Biochemist: The target is a Tox-URI2 domain-containing protein: MLRQRSKIRVSLDDKPAEGYSLRDSETGEVQKYGETTRGERRFGTQKRYSKKYMKENKVDYQKEATGTKKEMHEWQHQKIREYKKVNGRRPPKNKNDY

The starting minibinder is: DPDFEELRRDFKGLKAVFEEIMAEGATPEEIEKAKRQLMFFVHDVDEYEEAAEIYIKDNPSAKKEFKDKLKEVKAKKKEAKEMMKELSQ

Predicted complex (target, then binder):
């Protein structure tokens, strides 16, 4: 047990995180699925996107899940994969499948 | 900048794990965990880059503050991707 833990190990898995969507302000259609450590869970209000950015891009931030970094990364991947299954492509603002 | 310092700390730890794996080997499960941690790091750098770019657009005078930080995190992201590739061989 302790011998296996003698190596210095970085654990990104357990960082608190939240899963979110950016949605079109007029239609509600998903533009991006993401996960962040700069969301409502940590700060009471999300700090990932400025109000100016959201207005210019006509998107609203919606918290959809909370958990660890590992859980939210899997959540994000699952949401993008599900979106691709239905729509034949990633959400417009997701640069990759994460 | 606590986000930047966290990225630096995380990268240092992940590189140390990578170097141990390359020198001593690891189980398939340990290799997959290392690759997942590197993937999370790449995601965190992408997030940092985008957040910094948004901030700079809103506050152009901040560009100078972030110039060297963005250069460093982009280089570390490239190294992380190379390590992931090596762990997949």
């Amino acid at each position: 047990m302790l011998r296996q833990r003698s190596k210095i190990r970085v654990s990104l898995d357990d960082k608190p995180a939240e899963g979110y969507s950016l949605r079109d302000s007029e239609t509600g259609e998903v533009q991006k699925y993401g996960e962040t450590t700069r969301g409502e869970r940590r700060f009471g209000t999300q700090k990932r996107y400025s109000k100016k950015y959201m207005k210019e891009n006509k998107v609203d931030y919606q918290k959809e899940a909370t958990g660890t970094k590992k859980e939210m990364h899997e959540w994000q991947h699952q949401k993008i994969r599900e979106y691709k299954k239905v729509n034949g492509r990633r959400p417009p603002k997701n640069k990759n499948d994460y | 900048d606590p986000d930047f310092e966290e990225l630096r700390r995380d990268f240092k730890g992940l590189k140390a794990v990578f170097e141990e794996i390359m020198a001593e080997g690891a189980t398939p499960e340990e290799i997959e965990k290392a690759k997942r941690q590197l993937m999370f790091f790449v995601h965190d750098v992408d997030e940092y880059e985008e957040a910094a770019e948004i901030y700079i657009k809103d506050n152009p005078s901040a560009k100078k503050e972030f110039k060297d930080k963005l250069k460093e995190v982009k280089a570390k992201k490239k190294e992380a991707k190379e390590m992931m590739k090596e762990l997949s061989q």

Structural biologist: Every structure and every effect on binding here is computed rather than measured.

Biochemist: The first step is Asp3Glu, in the binder's first helix, where aspartate forms a salt bridge with target Arg38. Would this variant outcompete the starting design?

Structural biologist: Plausibly not; they look evenly matched. Glutamate rests against Arg38 but pairs with target Arg42, apparently trading one salt bridge for another.

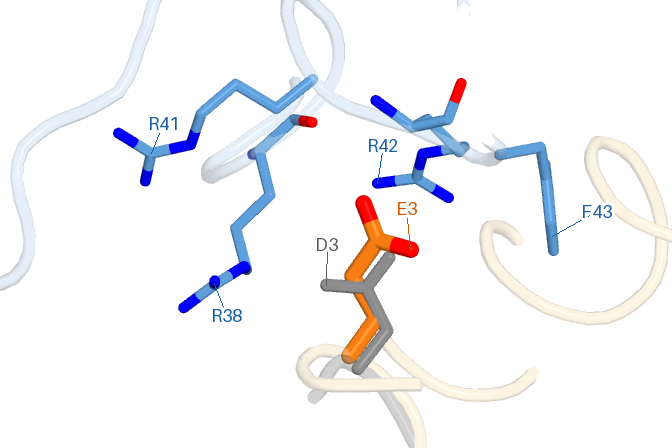
Asp3Glu near target Arg38 and Arg42, with the old side chain gray, the new one orange and target residues blue. Only one of the repeated predictions is pictured each time, with dashes for its possible hydrogen bonds; the text goes by what most predictions agree on, which may be fewer bonds.

Biochemist: In the second helix, Glu47 hydrogen-bonds to target Thr36 and pairs with Arg48. Does Glu47Arg improve complementarity?

Structural biologist: No, predicted binding worsens. The binder shifts, and arginine reaches target Glu35, but sits near Arg48 and Lys69, which probably repel it. Binder His43 also loses its hold on Glu35.

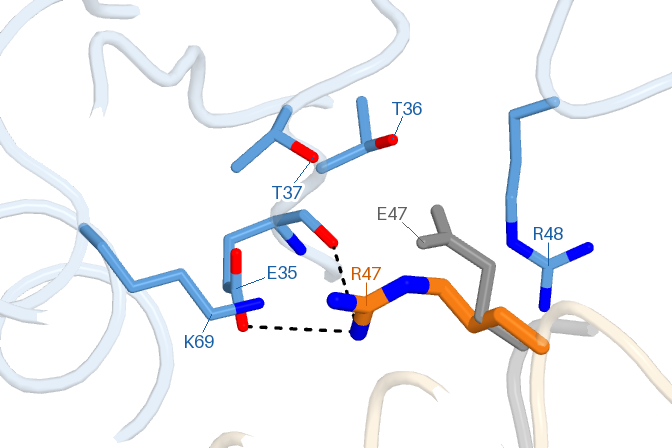
Glu47Arg beside target Glu35, Arg48 and Lys69.

Biochemist: Binder Pro2 has no steady target contact. Does Pro2Ala improve binding, or is it a liability?

Structural biologist: Neither; it's predicted to be neutral. Alanine makes no lasting contact either.

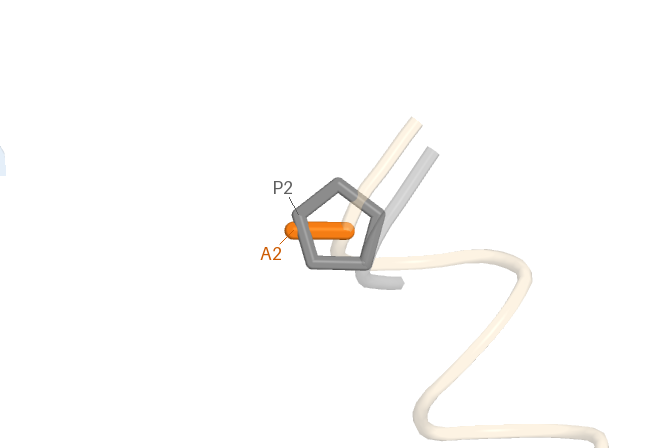
Pro2Ala, with no target residue close enough to draw.

Biochemist: Glu24, in the first helix, also lacks a stable contact. Would Glu24Ile give the binder an edge?

Structural biologist: Plausibly not; the two look level. Isoleucine only grazes target Gln4, probably burying too little surface to matter.

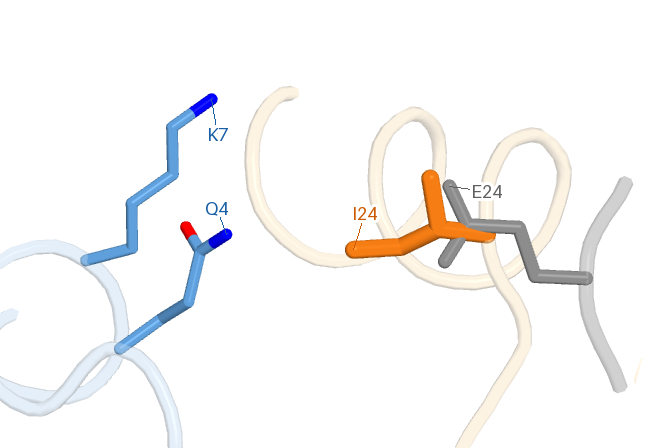
Glu24Ile near target Gln4 and Lys7.

Biochemist: Does Glu47Ser, replacing the partner of target Thr36 and Arg48, improve the fit?

Structural biologist: No, modelled binding weakens. Serine hardly reaches Arg48, and binder His43 loses its hydrogen bonds. Since a neutral residue also loses ground, avoiding repulsion seems insufficient here.

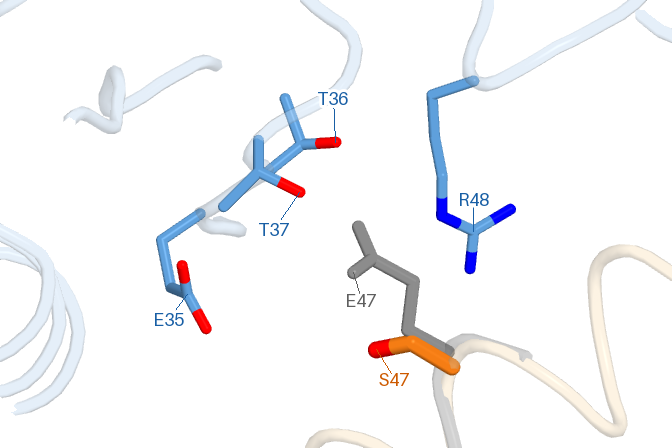
Glu47Ser beside target Thr36 and Arg48.

Biochemist: His43, in the second helix, hydrogen-bonds to target Glu35 and Gln76 and lies against His73 and Tyr98. Is His43Gln a help or a liability?

Structural biologist: A predicted liability. Glutamine makes just a hydrogen bond to His73. It is polar too, but presumably cannot combine bonding and packing as the ring does.

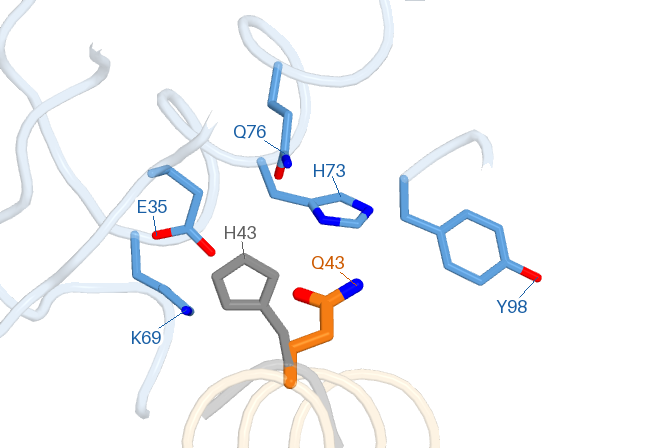
His43Gln among target Glu35, His73, Gln76 and Tyr98.

Biochemist: Binder Arg36 pairs with target Asp13 but lies against the like-charged Lys70. Would Arg36Tyr outcompete the best design so far?

Structural biologist: Plausibly not; expect a tie. The binder repositions, with tyrosine against target Glu74. New packing by binder Met39 and Phe40 may offset lost salt bridges, including those from Glu6 and Asp10 to target Lys15.

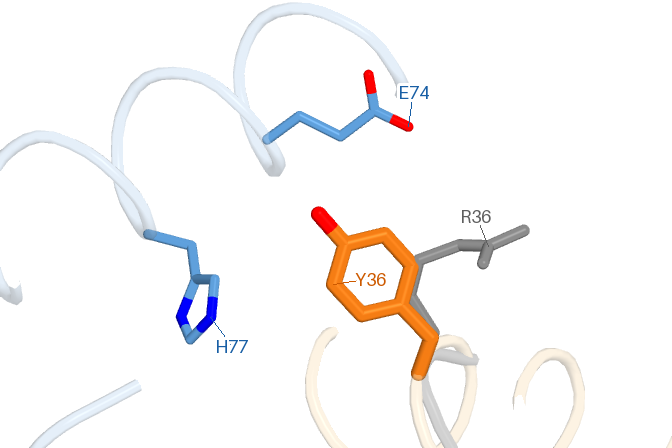
Arg36Tyr near target Glu74 and His77, with the old binder laid onto the new pose.

Biochemist: Next door, Gln37 hydrogen-bonds to target Asp13 and the Leu12 backbone. Does Gln37Asn improve complementarity?

Structural biologist: Yes, predicted binding improves. Asparagine keeps both bonds and nestles against Ser11 and Leu12, while binder Val17 and Glu20 gain contacts with target Arg9. The shorter amide may let this loop settle closer. The edit is carried forward.

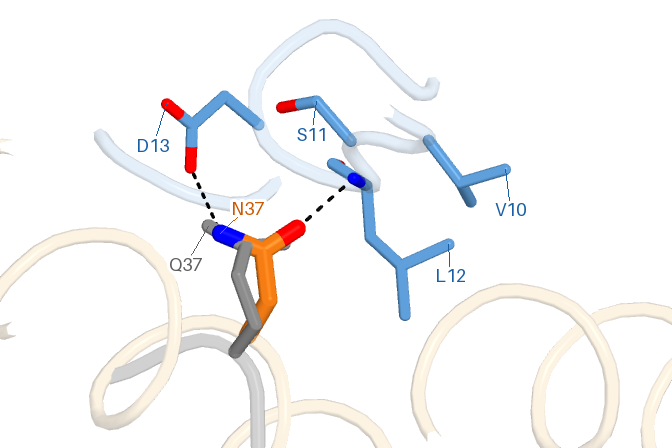
Gln37Asn beside target Ser11, Leu12 and Asp13.

Biochemist: Glu5, in the first helix, has no regular partner on the target. Does Glu5Ala help or hurt?

Structural biologist: Neither, by prediction. Alanine stays clear of the target as well.

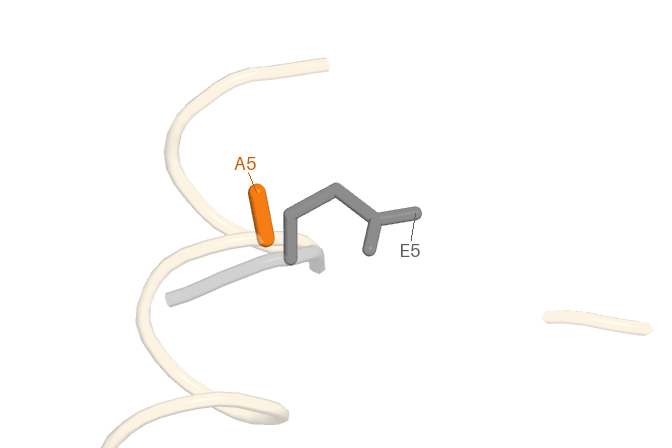
Glu5Ala, with no target residue within drawing range.

Biochemist: Binder His43 now lies against target Glu35 and Tyr98 and bonds to Gln76. Would His43Trp win out?

Structural biologist: No, plausibly it would lose by a wide margin. Tryptophan contacts His73 and Tyr98 but gives up Glu35 and Gln76, and binder Asp46 loses its bond to Tyr98. With glutamine also falling short, the site seems to need a compact ring that hydrogen-bonds.

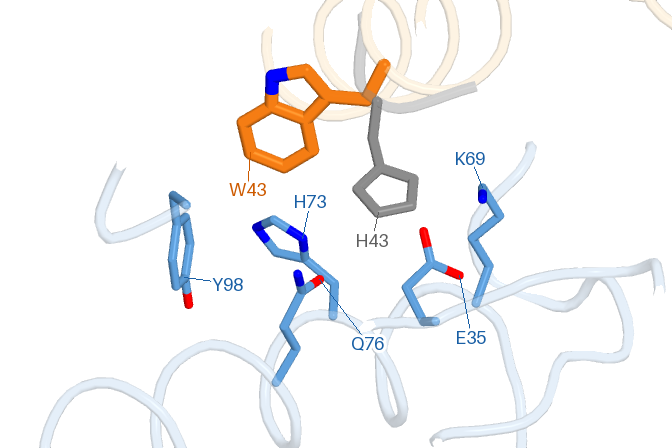
His43Trp among target Glu35, His73, Gln76 and Tyr98.

Biochemist: Does Glu47Asp, shortening the side chain that meets target Thr36 and Arg48, improve the match?

Structural biologist: No, computed binding is about unchanged. Aspartate loses Thr36 but keeps the Arg48 salt bridge. Taken with arginine and serine, this suggests negative charge matters more here than length.

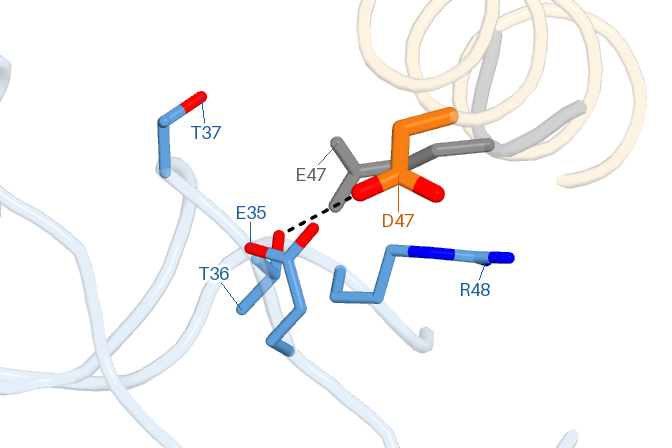
Glu47Asp beside target Thr36 and Arg48.

Biochemist: Phe40, in the second helix, sits among target Leu12, Asp13, Lys69, Lys70 and His73. Is Phe40Tyr an asset or a liability?

Structural biologist: A predicted asset, and it joins the best design so far. Tyrosine keeps the same neighbors. Its hydroxyl may suit these largely polar surroundings, but the contacts at this step don't explain the gain.

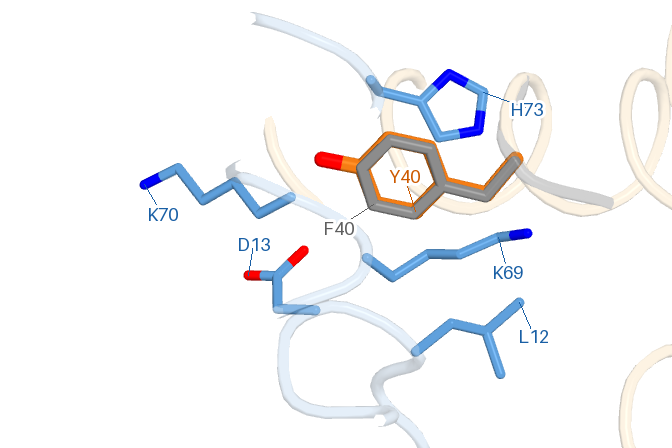
Phe40Tyr among target Leu12, Asp13, Lys69, Lys70 and His73.

Biochemist: Would Glu24Asn, at that binder position with no steady contact, come out ahead?

Structural biologist: Plausibly not; they look comparable. Asparagine finds no partner, and contacts gained elsewhere bring no evident benefit. As with isoleucine, the position seems peripheral.

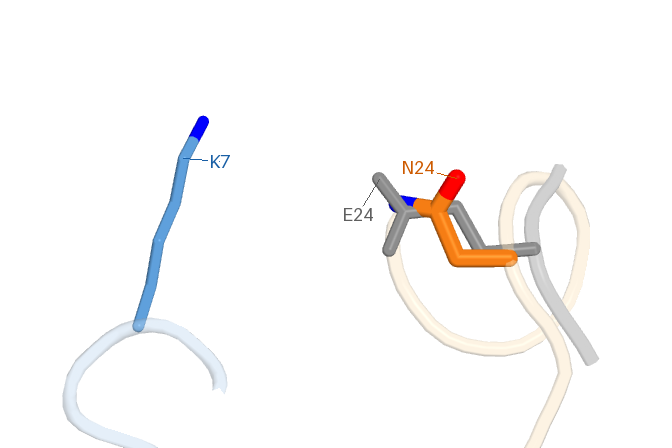
Glu24Asn near target Lys7.

Biochemist: Ala51, in the second helix, just brushes target Arg48. Does Ala51Asp improve complementarity?

Structural biologist: Yes, modelled binding strengthens, so the edit stays. Aspartate forms a salt bridge with Arg48, whose broad, positive tip can engage several carboxylates. Binder Glu50 also gains a hydrogen bond to target Tyr49. These probably outweigh some lost packing around target Leu12 and Thr36.

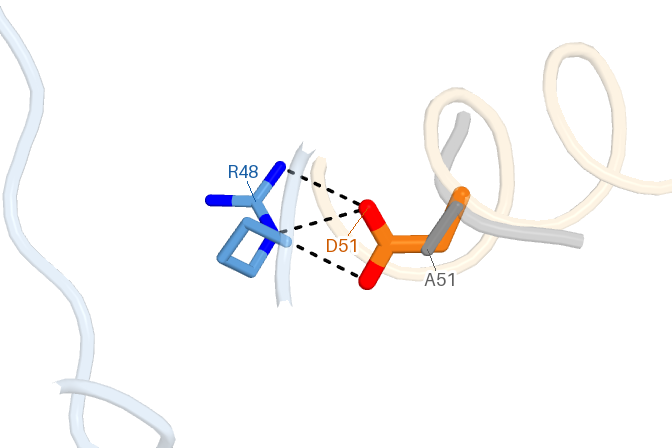
Ala51Asp beside target Arg48.

Biochemist: Farther along, Asp58 hydrogen-bonds to target Ser50 and pairs with Lys52. Does Asp58Ala improve binding, or is it a liability?

Structural biologist: It's predicted to be a severe liability. Alanine scarcely meets Lys52, and binder His43 and Glu47 each lose a hydrogen bond. The aspartate likely anchors this end of the helix.

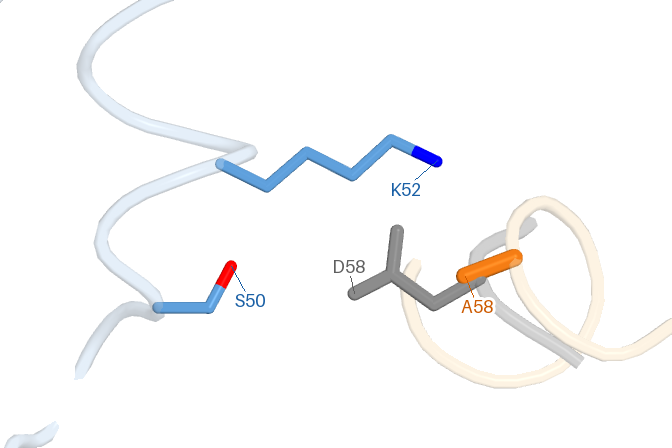
Asp58Ala beside target Ser50 and Lys52.

Biochemist: Glu20, in the first helix, forms salt bridges with target Lys7 and Arg9. Would Glu20Ala beat the best design so far?

Structural biologist: Plausibly not; they look evenly matched. Both bridges go, while binder Glu47 gains one with target Arg38. That may compensate, or the lost pairs may be too exposed to water to contribute much.

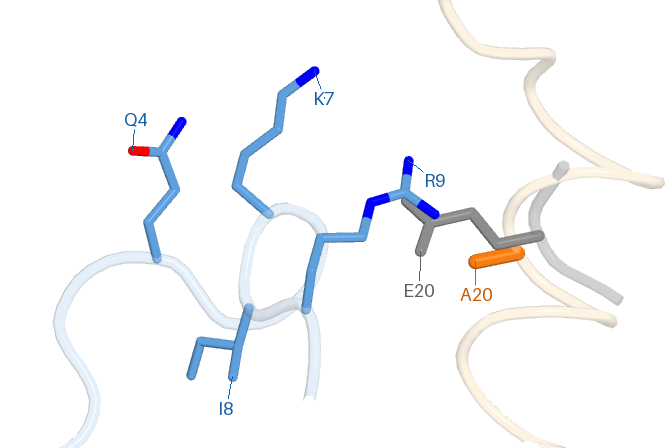
Glu20Ala near target Lys7 and Arg9.

Biochemist: Binder Glu50 pairs with target Lys32 and Arg48 and hydrogen-bonds to Tyr49. Does Glu50Asp improve the fit?

Structural biologist: No, predicted binding worsens sharply. Aspartate leaves all three for target Lys95, and binder His43 and Glu47 each lose a hydrogen bond. The charge is the same, so reach is probably what matters.

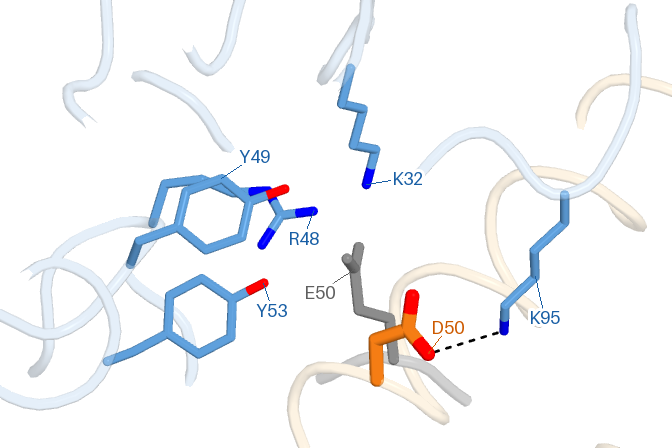
Glu50Asp among target Lys32, Arg48, Tyr49 and Lys95.

Biochemist: Which design is best overall?

Structural biologist: Gln37Asn + Phe40Tyr + Ala51Asp, predicted to bind far better than the start: DPDFEELRRDFKGLKAVFEEIMAEGATPEEIEKAKRNLMYFVHDVDEYEEDAEIYIKDNPSAKKEFKDKLKEVKAKKKEAKEMMKELSQ

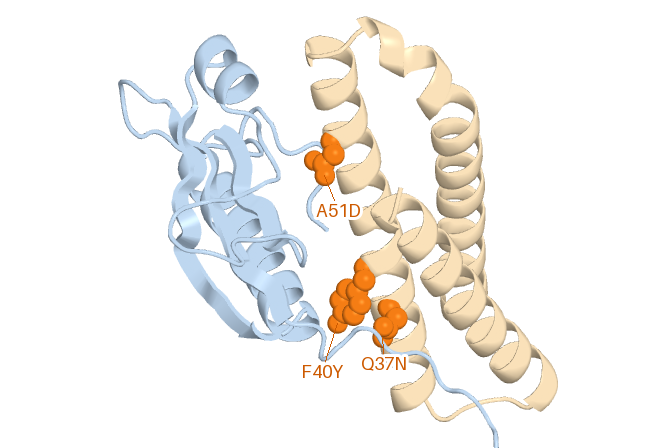
The final complex, with the target pale blue, the binder pale orange and the changed side chains as orange spheres.

Biochemist: What does this target want from a binder?

Structural biologist: The predictions favor an acidic face on the second helix: glutamate or aspartate at 47 and aspartate at 51 around target Arg48, the longer glutamate at 50 reaching Lys32, Arg48 and Tyr49, and aspartate at 58 holding Ser50 and Lys52.

They also favor histidine at 43 against target Glu35 and Tyr98, asparagine at 37 along the Ser11 to Asp13 loop, and tyrosine at 40, which hydrogen-bonds to Asp13 in the final model. Binder positions 2, 3, 5, 20, 24 and 36 tolerate the edits tried.

The edits they argue against are removing or reversing the charge at 47, shortening Glu50, trimming Asp58 to alanine, and replacing His43 with a flexible amide or a bulkier ring.